# Shaping a nanobody to the helical face of a Borrelia protein

The surface covered by this nanobody lay across the helices of a cytosolic protein from Borrelia, where charged, polar and hydrophobic side chains sat close together. All structures and binding effects described here were inferred by computation, and none was observed in an experiment.

The target, possibly a single domain of the protein: MKILKVVNYIFSLYEANINRMEQNEAIKLLSELEEIIRINIEIIKNSEEYYNQDENAKYISQLRNKRNKIMNSYIKILKEA

The starting nanobody: QVQLVESGGGLVQAGGSLRLSCAVSGRTYSINVYGWFRQAPGKEREFVAGITGDGSSTYVADSAKGRFTISRDNAKNSVYLQMDSLKPEDTALYYCAADEDNFIAFIDDPDDYDYWGQGTQVTVSS

The predicted pose of the binder on its target:
Amino acid sequence: MKILKVVNYIFSLYEANINRMEQNEAIKLLSELEEIIRINIEIIKNSEEYYNQDENAKYISQLRNKRNKIMNSYIKILKEA
Amino acid sequence: QVQLVESGGGLVQAGGSLRLSCAVSGRTYSINVYGWFRQAPGKEREFVAGITGDGSSTYVADSAKGRFTISRDNAKNSVYLQMDSLKPEDTALYYCAADEDNFIAFIDDPDDYDYWGQGTQVTVSS
């Protein structure tokens, strides 16, 4: 699963930077991971219930883009830290 | 449900330029990553450049930095690879790839792309 692969990658970057990261940055990252999990649960629920409608596919695409934008932003910050 | 068709390849002298195009059709709103890959004879498929579906971020392989630029035209459903200062080692079959659920961190992994074009040949003579 791609999402688990990305989450593991984020945790490895976080681990590498924990001693240099300010506490408030770490707390914010954890709260954003919570949001990512919530969005991914919604994606899974809609993927299982609505296979044949264009509106459902569009909604899933929007959720993926929102989730991926958050994740990509944090990966960039962690790599630049 | 997504089809990719590359064009713009050809024969060019070293130091020259080419612009590759990738026409994307089907459920294009669902694509969140595009990539260009290449494969030279006897070599593995290698990442060249990638772009997010919304165009917000681009990535270029070290071998192509400063020479190649990836871009996207959302209105035309097209992805472009501008290749400048071409070298004989750039000779390869160039593929456009796309995926509906890939991430920037893995933009260079061909195993994470579900949709592929047929490829367009680029030959750079010395």

Residues are numbered sequentially along each chain, not by an antibody scheme. Each mutant was built from, and compared with, the best design so far, called the working design.

## The CDR1 and CDR3 loops

The starting nanobody could not be placed reliably on the target, so its residues had no known partners. The first mutant, R27Q+N32H+F106P, altered both CDR1 and CDR3. Its predicted affinity trailed that of the working design, and its placement stayed uncertain. Proline removed an aromatic ring and constrained the backbone, but its effect could not be separated from the others.

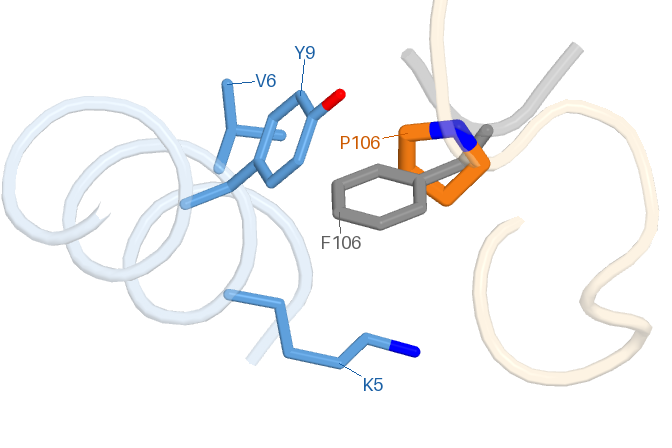
F106P is shown with target K5, V6 and Y9, the old side chain in gray, the new in orange and the target's residues in blue. In every panel, a dashed line is a polar contact in that particular model; a bond that most other predictions lack is treated as absent in the text.

I104V+A105K shortened a hydrophobic side chain in CDR3 and put a positive charge beside it. Judged against the working design, this mutant's modelled hold was neither noticeably firmer nor looser. No dependable binding mode emerged.

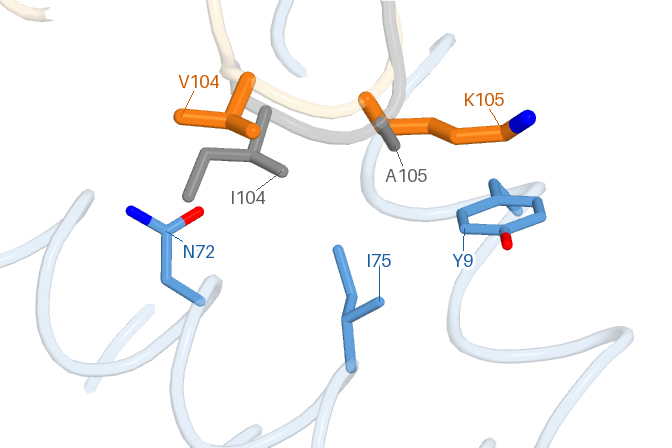
I104V+A105K is shown with target Y9, N72 and I75.

D101R+F103L reversed a CDR3 charge and replaced a nearby ring with a branched chain. The predicted effect on affinity was detrimental. There were no trustworthy contacts to explain why.

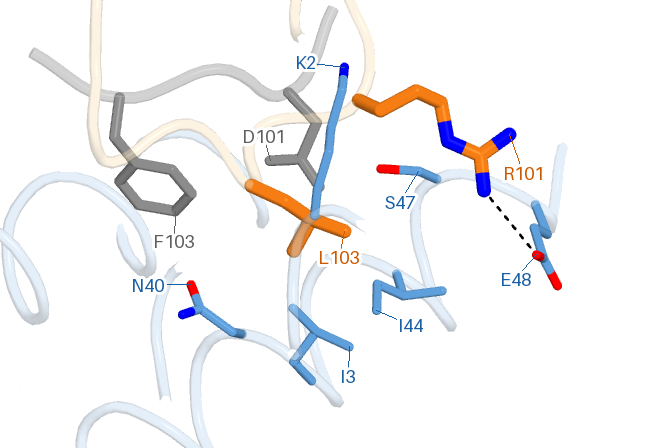
D101R+F103L is shown with target K2, I3, I44 and E48, the old binder overlaid on the new pose.

N102E+F103V+A105V brought an acid and two valines into CDR3. The mutant was expected to keep roughly the affinity of the working design. Its position on the target remained unresolved, so this said little about the value of the lost ring.

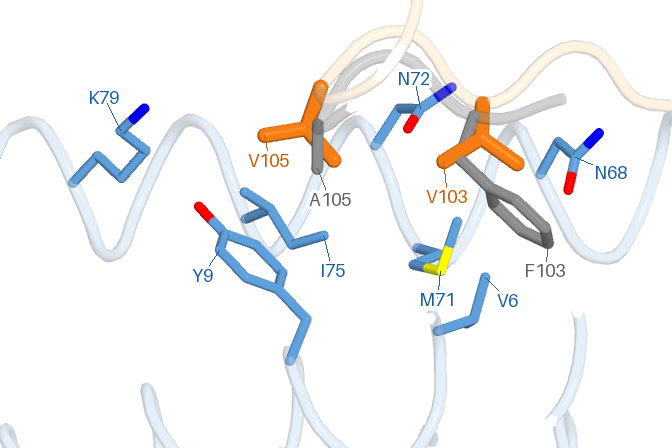
F103V and A105V are shown with target V6, Y9, M71 and I75.

D101E lengthened a CDR3 acid by one carbon. The computed affinity about equalled that of the working design. The extra reach did not settle the nanobody in place.

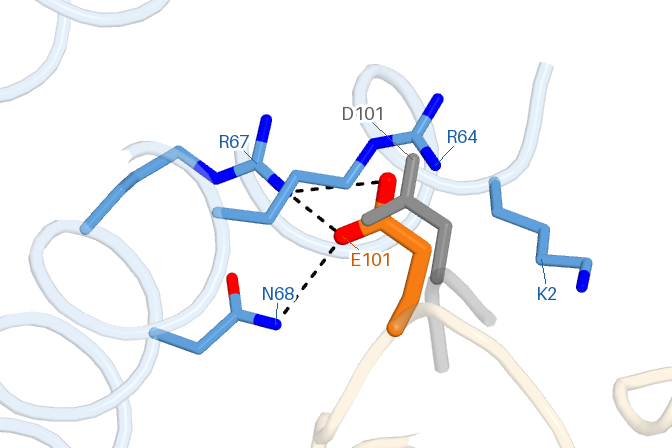
D101E is shown with target K2, R64, R67 and N68.

Y29Q+S30R+D101Q removed a ring from CDR1, added an arginine next to it and neutralized the same CDR3 acid. The modelled hold on the target was looser. The nanobody had become more positive, but without a reliable complex the cause stayed open.

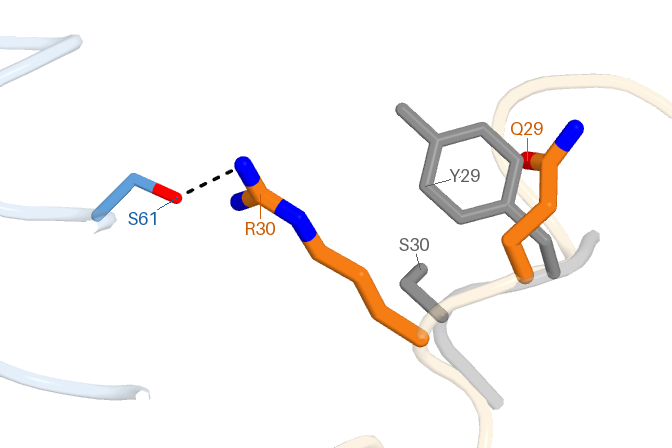
Y29Q and S30R are shown with target S61, the old binder overlaid on the new pose.

Y29F+D101Y+F103L removed a CDR1 hydroxyl and, in CDR3, exchanged an acid for a ring and a ring for leucine. The expected effect on affinity was unfavorable, and the placement was again unclear. Every mutant that had lost the acid at binder position 101 had fared worse, which suggested that its charge mattered, although it was never removed alone.

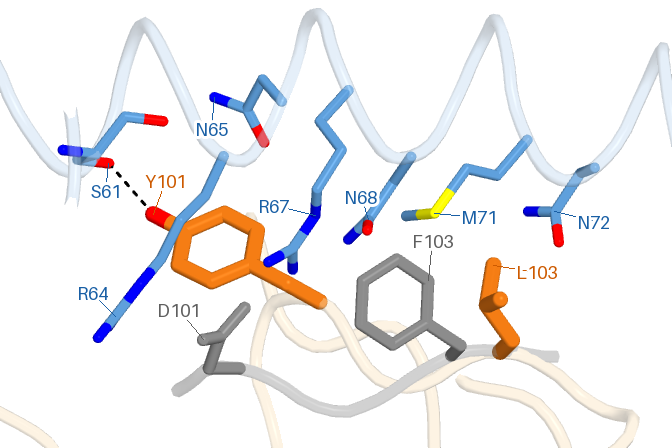
D101Y and F103L are shown with target R64, R67, N68 and M71.

I104T+D109S put small hydroxyl side chains in place of a hydrophobic residue and an acid in CDR3. This mutant was predicted to retain about the same affinity. It too lacked a well-defined position on the target.

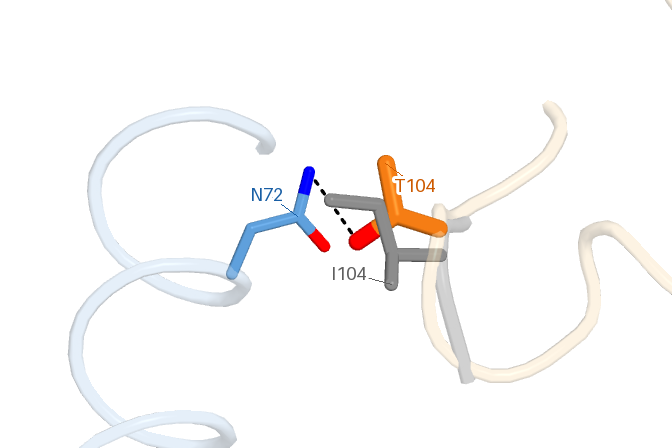
I104T is shown with target N72.

I104P+A105D stiffened the CDR3 backbone and added an adjacent acid. The predicted affinity far exceeded that of the starting nanobody, and this mutant became the working design.

The complex was now well defined. Binder D105 lay against target Y9 and K79, forming a hydrogen bond with the tyrosine and a salt bridge with the lysine, while binder P104 only grazed target N72. Aspartate plausibly supplied an anchor that alanine, lysine and valine could not, and proline may have held the loop in a suitable shape. Neither mutation was tried alone, so the credit belonged to the pair.

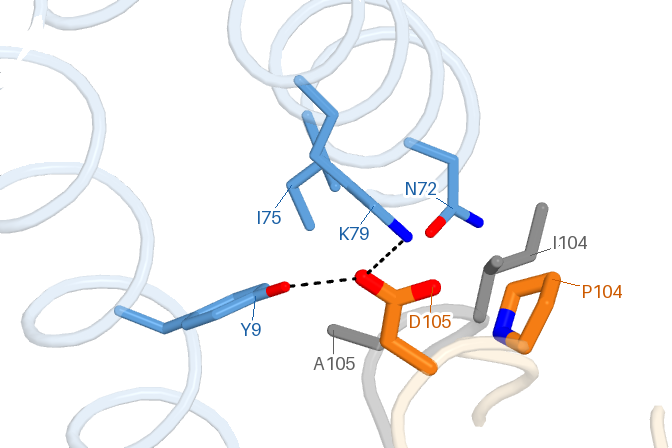
I104P+A105D is shown with target Y9, N72, I75 and K79.

## The target's basic residues and hydrophobic patch

N32Y+E100D+D105L changed several polar contacts. Binder N32 had hydrogen-bonded to target N65, binder E100 had paired with target R64, and binder D105 had engaged target Y9 and K79. Against the working design, the modelled hold was far looser, and the complex lost its definition. Leucine could make neither the hydrogen bond nor the salt bridge of aspartate, which probably contributed.

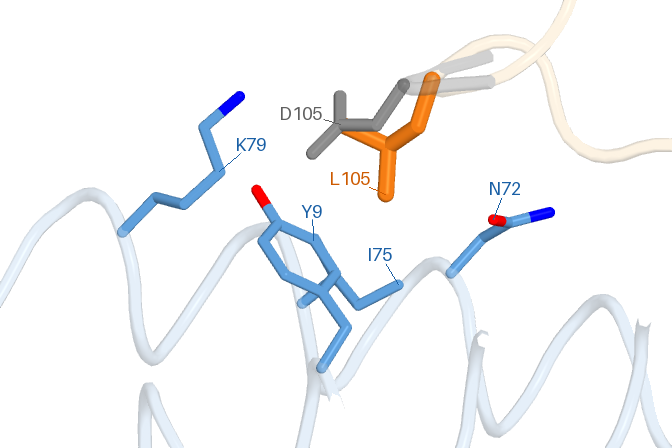
D105L is shown with target Y9, N72, I75 and K79, the mutant overlaid on the earlier pose.

N32E+E100D altered the same partners of target N65 and R64 while leaving binder D105 intact. The predicted effect on affinity was strongly detrimental. Binder E32 only brushed target S61 and N65, with no hydrogen bond. The shorter binder D100 kept the salt bridge to target R64 but no longer rested against that side chain. Either loss could have mattered, and adding an acid was evidently no guarantee of a gain on this basic surface.

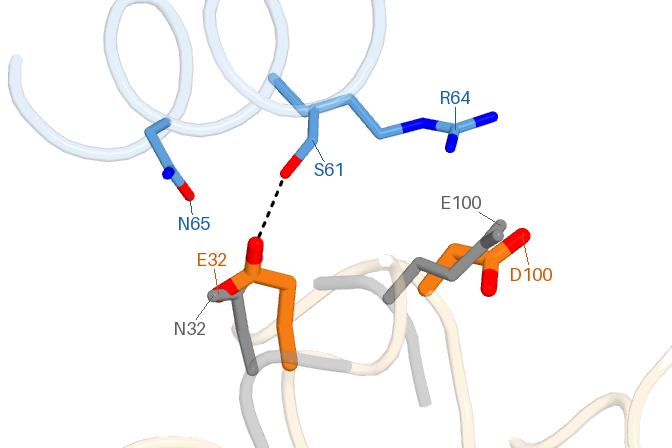
N32E+E100D is shown with target S61, R64 and N65.

F106D+D112W swapped the aromatic and acidic characters of two CDR3 positions. Binder F106 had rested on target K5, V6 and Y9. Binder D112 had formed a salt bridge with target K5 and lain against target K2, making a backbone hydrogen bond to it. The mutant was expected to lose much of its affinity, and it could no longer be placed reliably. Burying a charge where the ring had sat would be costly, and the bulky tryptophan may also have interfered.

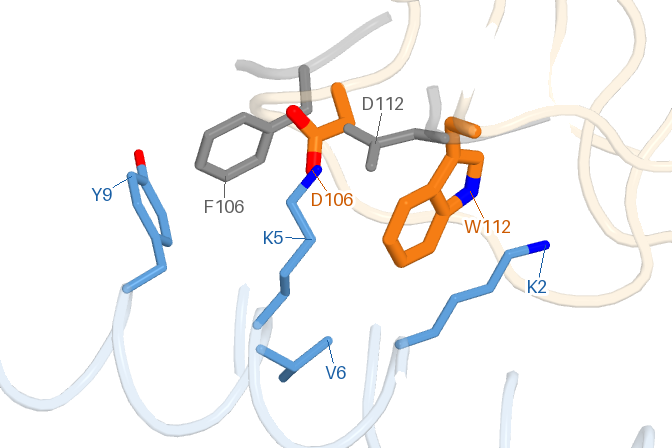
F106D+D112W is shown with target K2, K5, V6 and Y9.

Y29L+F106T replaced the CDR1 ring that lay on target A57 and K58 and the CDR3 ring that covered target K5, V6 and Y9. The computed affinity fell far behind that of the working design. No clear binding mode survived. Neither new residue was charged, so the loss of broad aromatic surface was a likely cause.

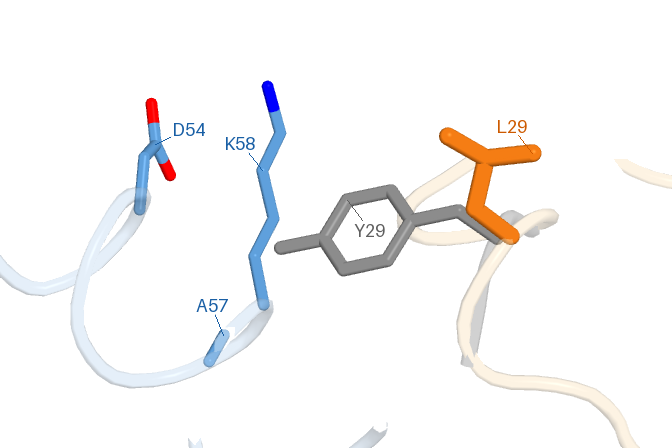
Y29L is shown with target D54, A57 and K58, the mutant overlaid on the earlier pose.

S30Y+D101Q+F103Y involved both loops. Binder S30 had just reached target S61, and binder D101 had made salt bridges to target K2 and R67 and a hydrogen bond to target N68. Binder F103 had nestled among target K2, I3, V6, N68, M71 and N72. The predicted hold was much looser, and the placement became uncertain. Glutamine could not form salt bridges, and a hydroxyl at binder position 103 may have suited that partly hydrophobic site poorly, though no single mutation could be blamed.

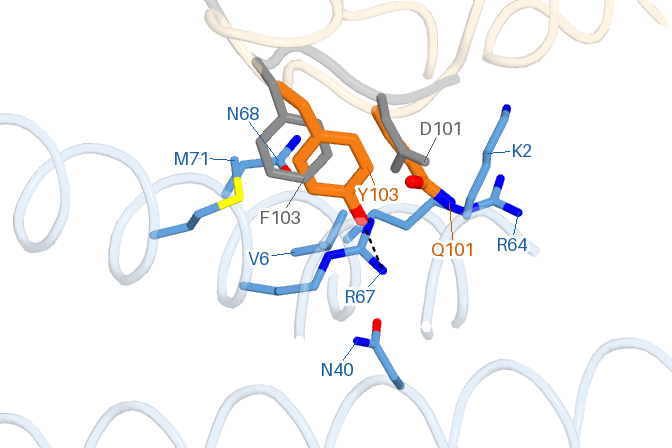
D101Q and F103Y are shown with target K2, V6, R67, N68 and M71.

## Around target S61, K58 and K2

N32K put a lysine in place of the CDR1 asparagine that hydrogen-bonded to target N65. The predicted effect on affinity was beneficial, and the mutation joined the working design.

Binder K32 only skimmed target S61 and N65, so its own contacts did not explain the gain. Elsewhere, binder Y29 gained a hydrogen bond to the backbone of target K58 and binder D101 a salt bridge to target R64, while binder F103 lost contact with target K2. A small resettling of the interface may have been responsible.

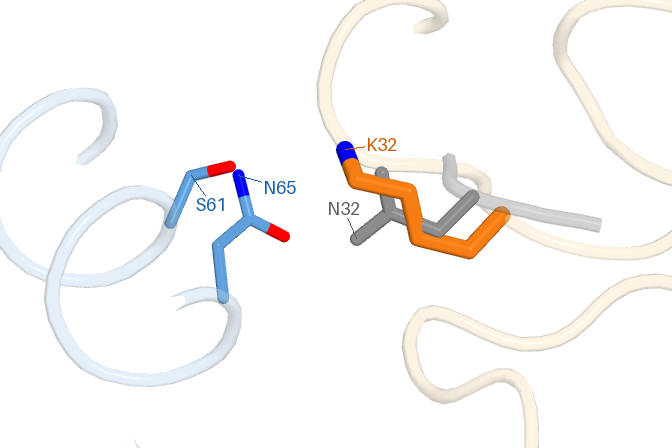
N32K is shown with target S61 and N65.

Y29D+T52S+D112Y spanned all three loops. Binder Y29 had engaged target K58, binder T52 in CDR2 had no lasting partner, and binder D112 had held target K2 and K5. The mutant was predicted to lose affinity. Neither D29 nor S52 of the binder kept in touch with the target. Binder Y112 still leaned on target K2, but without the backbone hydrogen bond or the salt bridge to target K5. A new salt bridge between binder D114 and target K2 apparently did not make up for these losses.

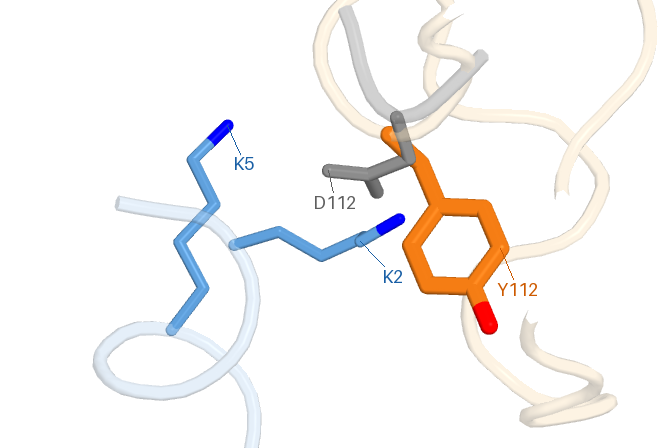
D112Y is shown with target K2 and K5.

N102L replaced a CDR3 asparagine that made a backbone hydrogen bond to target N72. The modelled affinity trailed that of the working design. Binder L102 lost this bond and made only glancing contact with target K2 and N68.

Binder K32 gained contacts with target S61 and R64, but binder R27 lost its salt bridge to target D54, binder Y29 its hydrogen bond to target K58, and binder E100 its close fit against target R64. The side chain at binder position 102 therefore seemed to influence how both loops were seated.

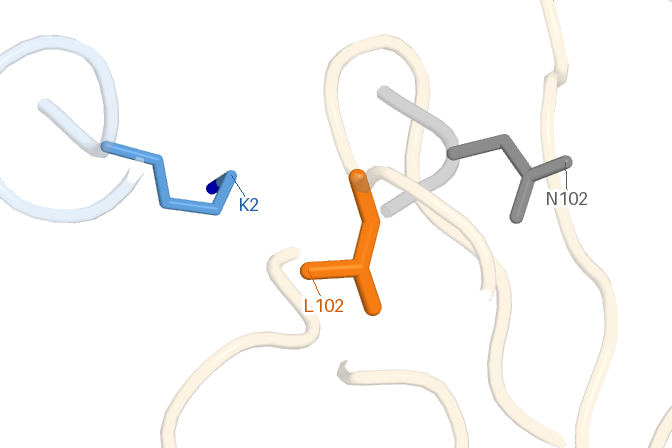
N102L is shown with target K2, the old binder overlaid on the new pose.

S30I+D99S+D112I changed a serine that grazed target S61 and two acids, binder D99 and D112, that paired with target K2 and K5, respectively. Judged against the working design, the predicted hold was firmer, and all three mutations were carried forward.

Binder I30 lightly touched target A57 and S61. Binder S99 hydrogen-bonded to target K2, and binder I112 kept the backbone bond to that lysine. Binder D111 took over the salt bridge to target K5, and binder K32 gained a hydrogen bond to target S61. Binder Y29 moved its hydrogen bond from target K58 to target D54, and binder F103 drew away from target N72. The acids may have been dispensable because both target lysines still had partners, but the source of the gain was not isolated.

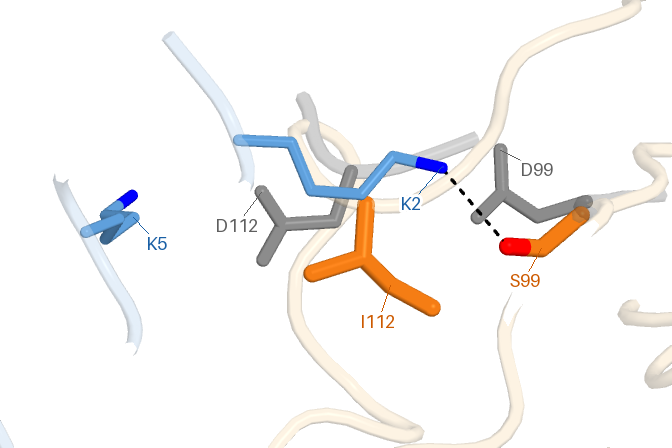
D99S and D112I are shown with target K2 and K5.

Y29F removed the hydroxyl from the CDR1 tyrosine that hydrogen-bonded to target D54 and rested on target K58. Essentially no effect on affinity was predicted, and the working design kept its tyrosine. Binder F29 lay against target D54, A57 and K58. Binder R27 shifted its packing from target Q53 to target N52 and hydrogen-bonded to that residue's backbone. These contacts probably offset the lost bond, suggesting that the ring mattered more than its hydroxyl.

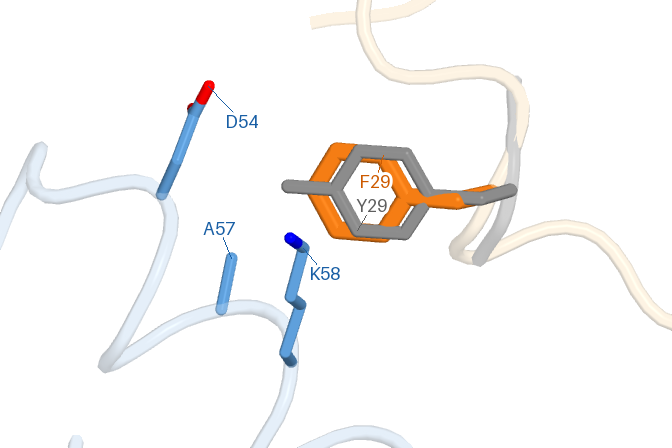
Y29F is shown with target D54, A57 and K58.

## The whole interface

The best design overall carried S30I+N32K+D99S+I104P+A105D+D112I. Its modelled interface was well defined, and its predicted binding was far better than that of the starting nanobody.

Its sequence: QVQLVESGGGLVQAGGSLRLSCAVSGRTYIIKVYGWFRQAPGKEREFVAGITGDGSSTYVADSAKGRFTISRDNAKNSVYLQMDSLKPEDTALYYCAASEDNFPDFIDDPDIYDYWGQGTQVTVSS

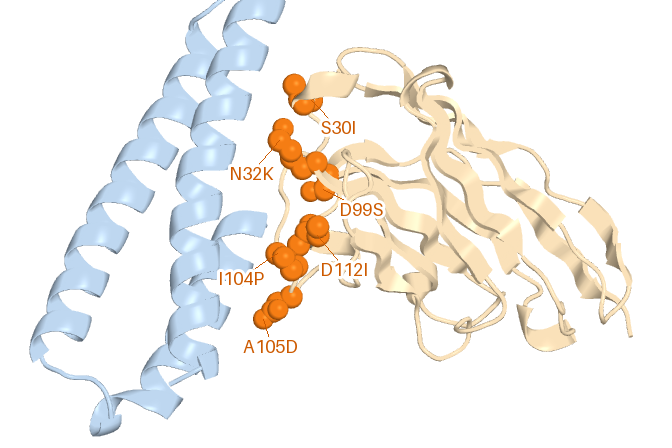
The final complex is shown with the target in pale blue, the binder in pale orange and the side chains that differ from the start as orange spheres.

The predictions favored a CDR3 that set acids precisely against the target's basic residues: binder E100 at target R64, binder D101 among target K2, R64 and R67, and binder D105, preceded by proline, at target Y9 and K79. Binder D109 and D111 paired with target K5, while binder S99, D114 and the backbone of I112 held target K2. Alongside these polar contacts, binder F103 covered target I3, V6 and M71, binder F106 covered target K5, V6 and Y9, and binder N102 linked the loop to target N72. In CDR1, the predictions favored an aromatic ring at position 29 and lysine at 32, with binder R27 reaching target D54.

The predictions argued against leucine at binder position 102. On the less certain evidence of combined mutations, they also argued against removing the binder's acids at 101 and 105, shortening the one at 100, adding one at 32, putting leucine or tyrosine at 103, or giving up the rings at 29 and 106. Both later gains in predicted affinity made the nanobody less negative, so where each acid sat appeared to matter more to this target than the overall charge.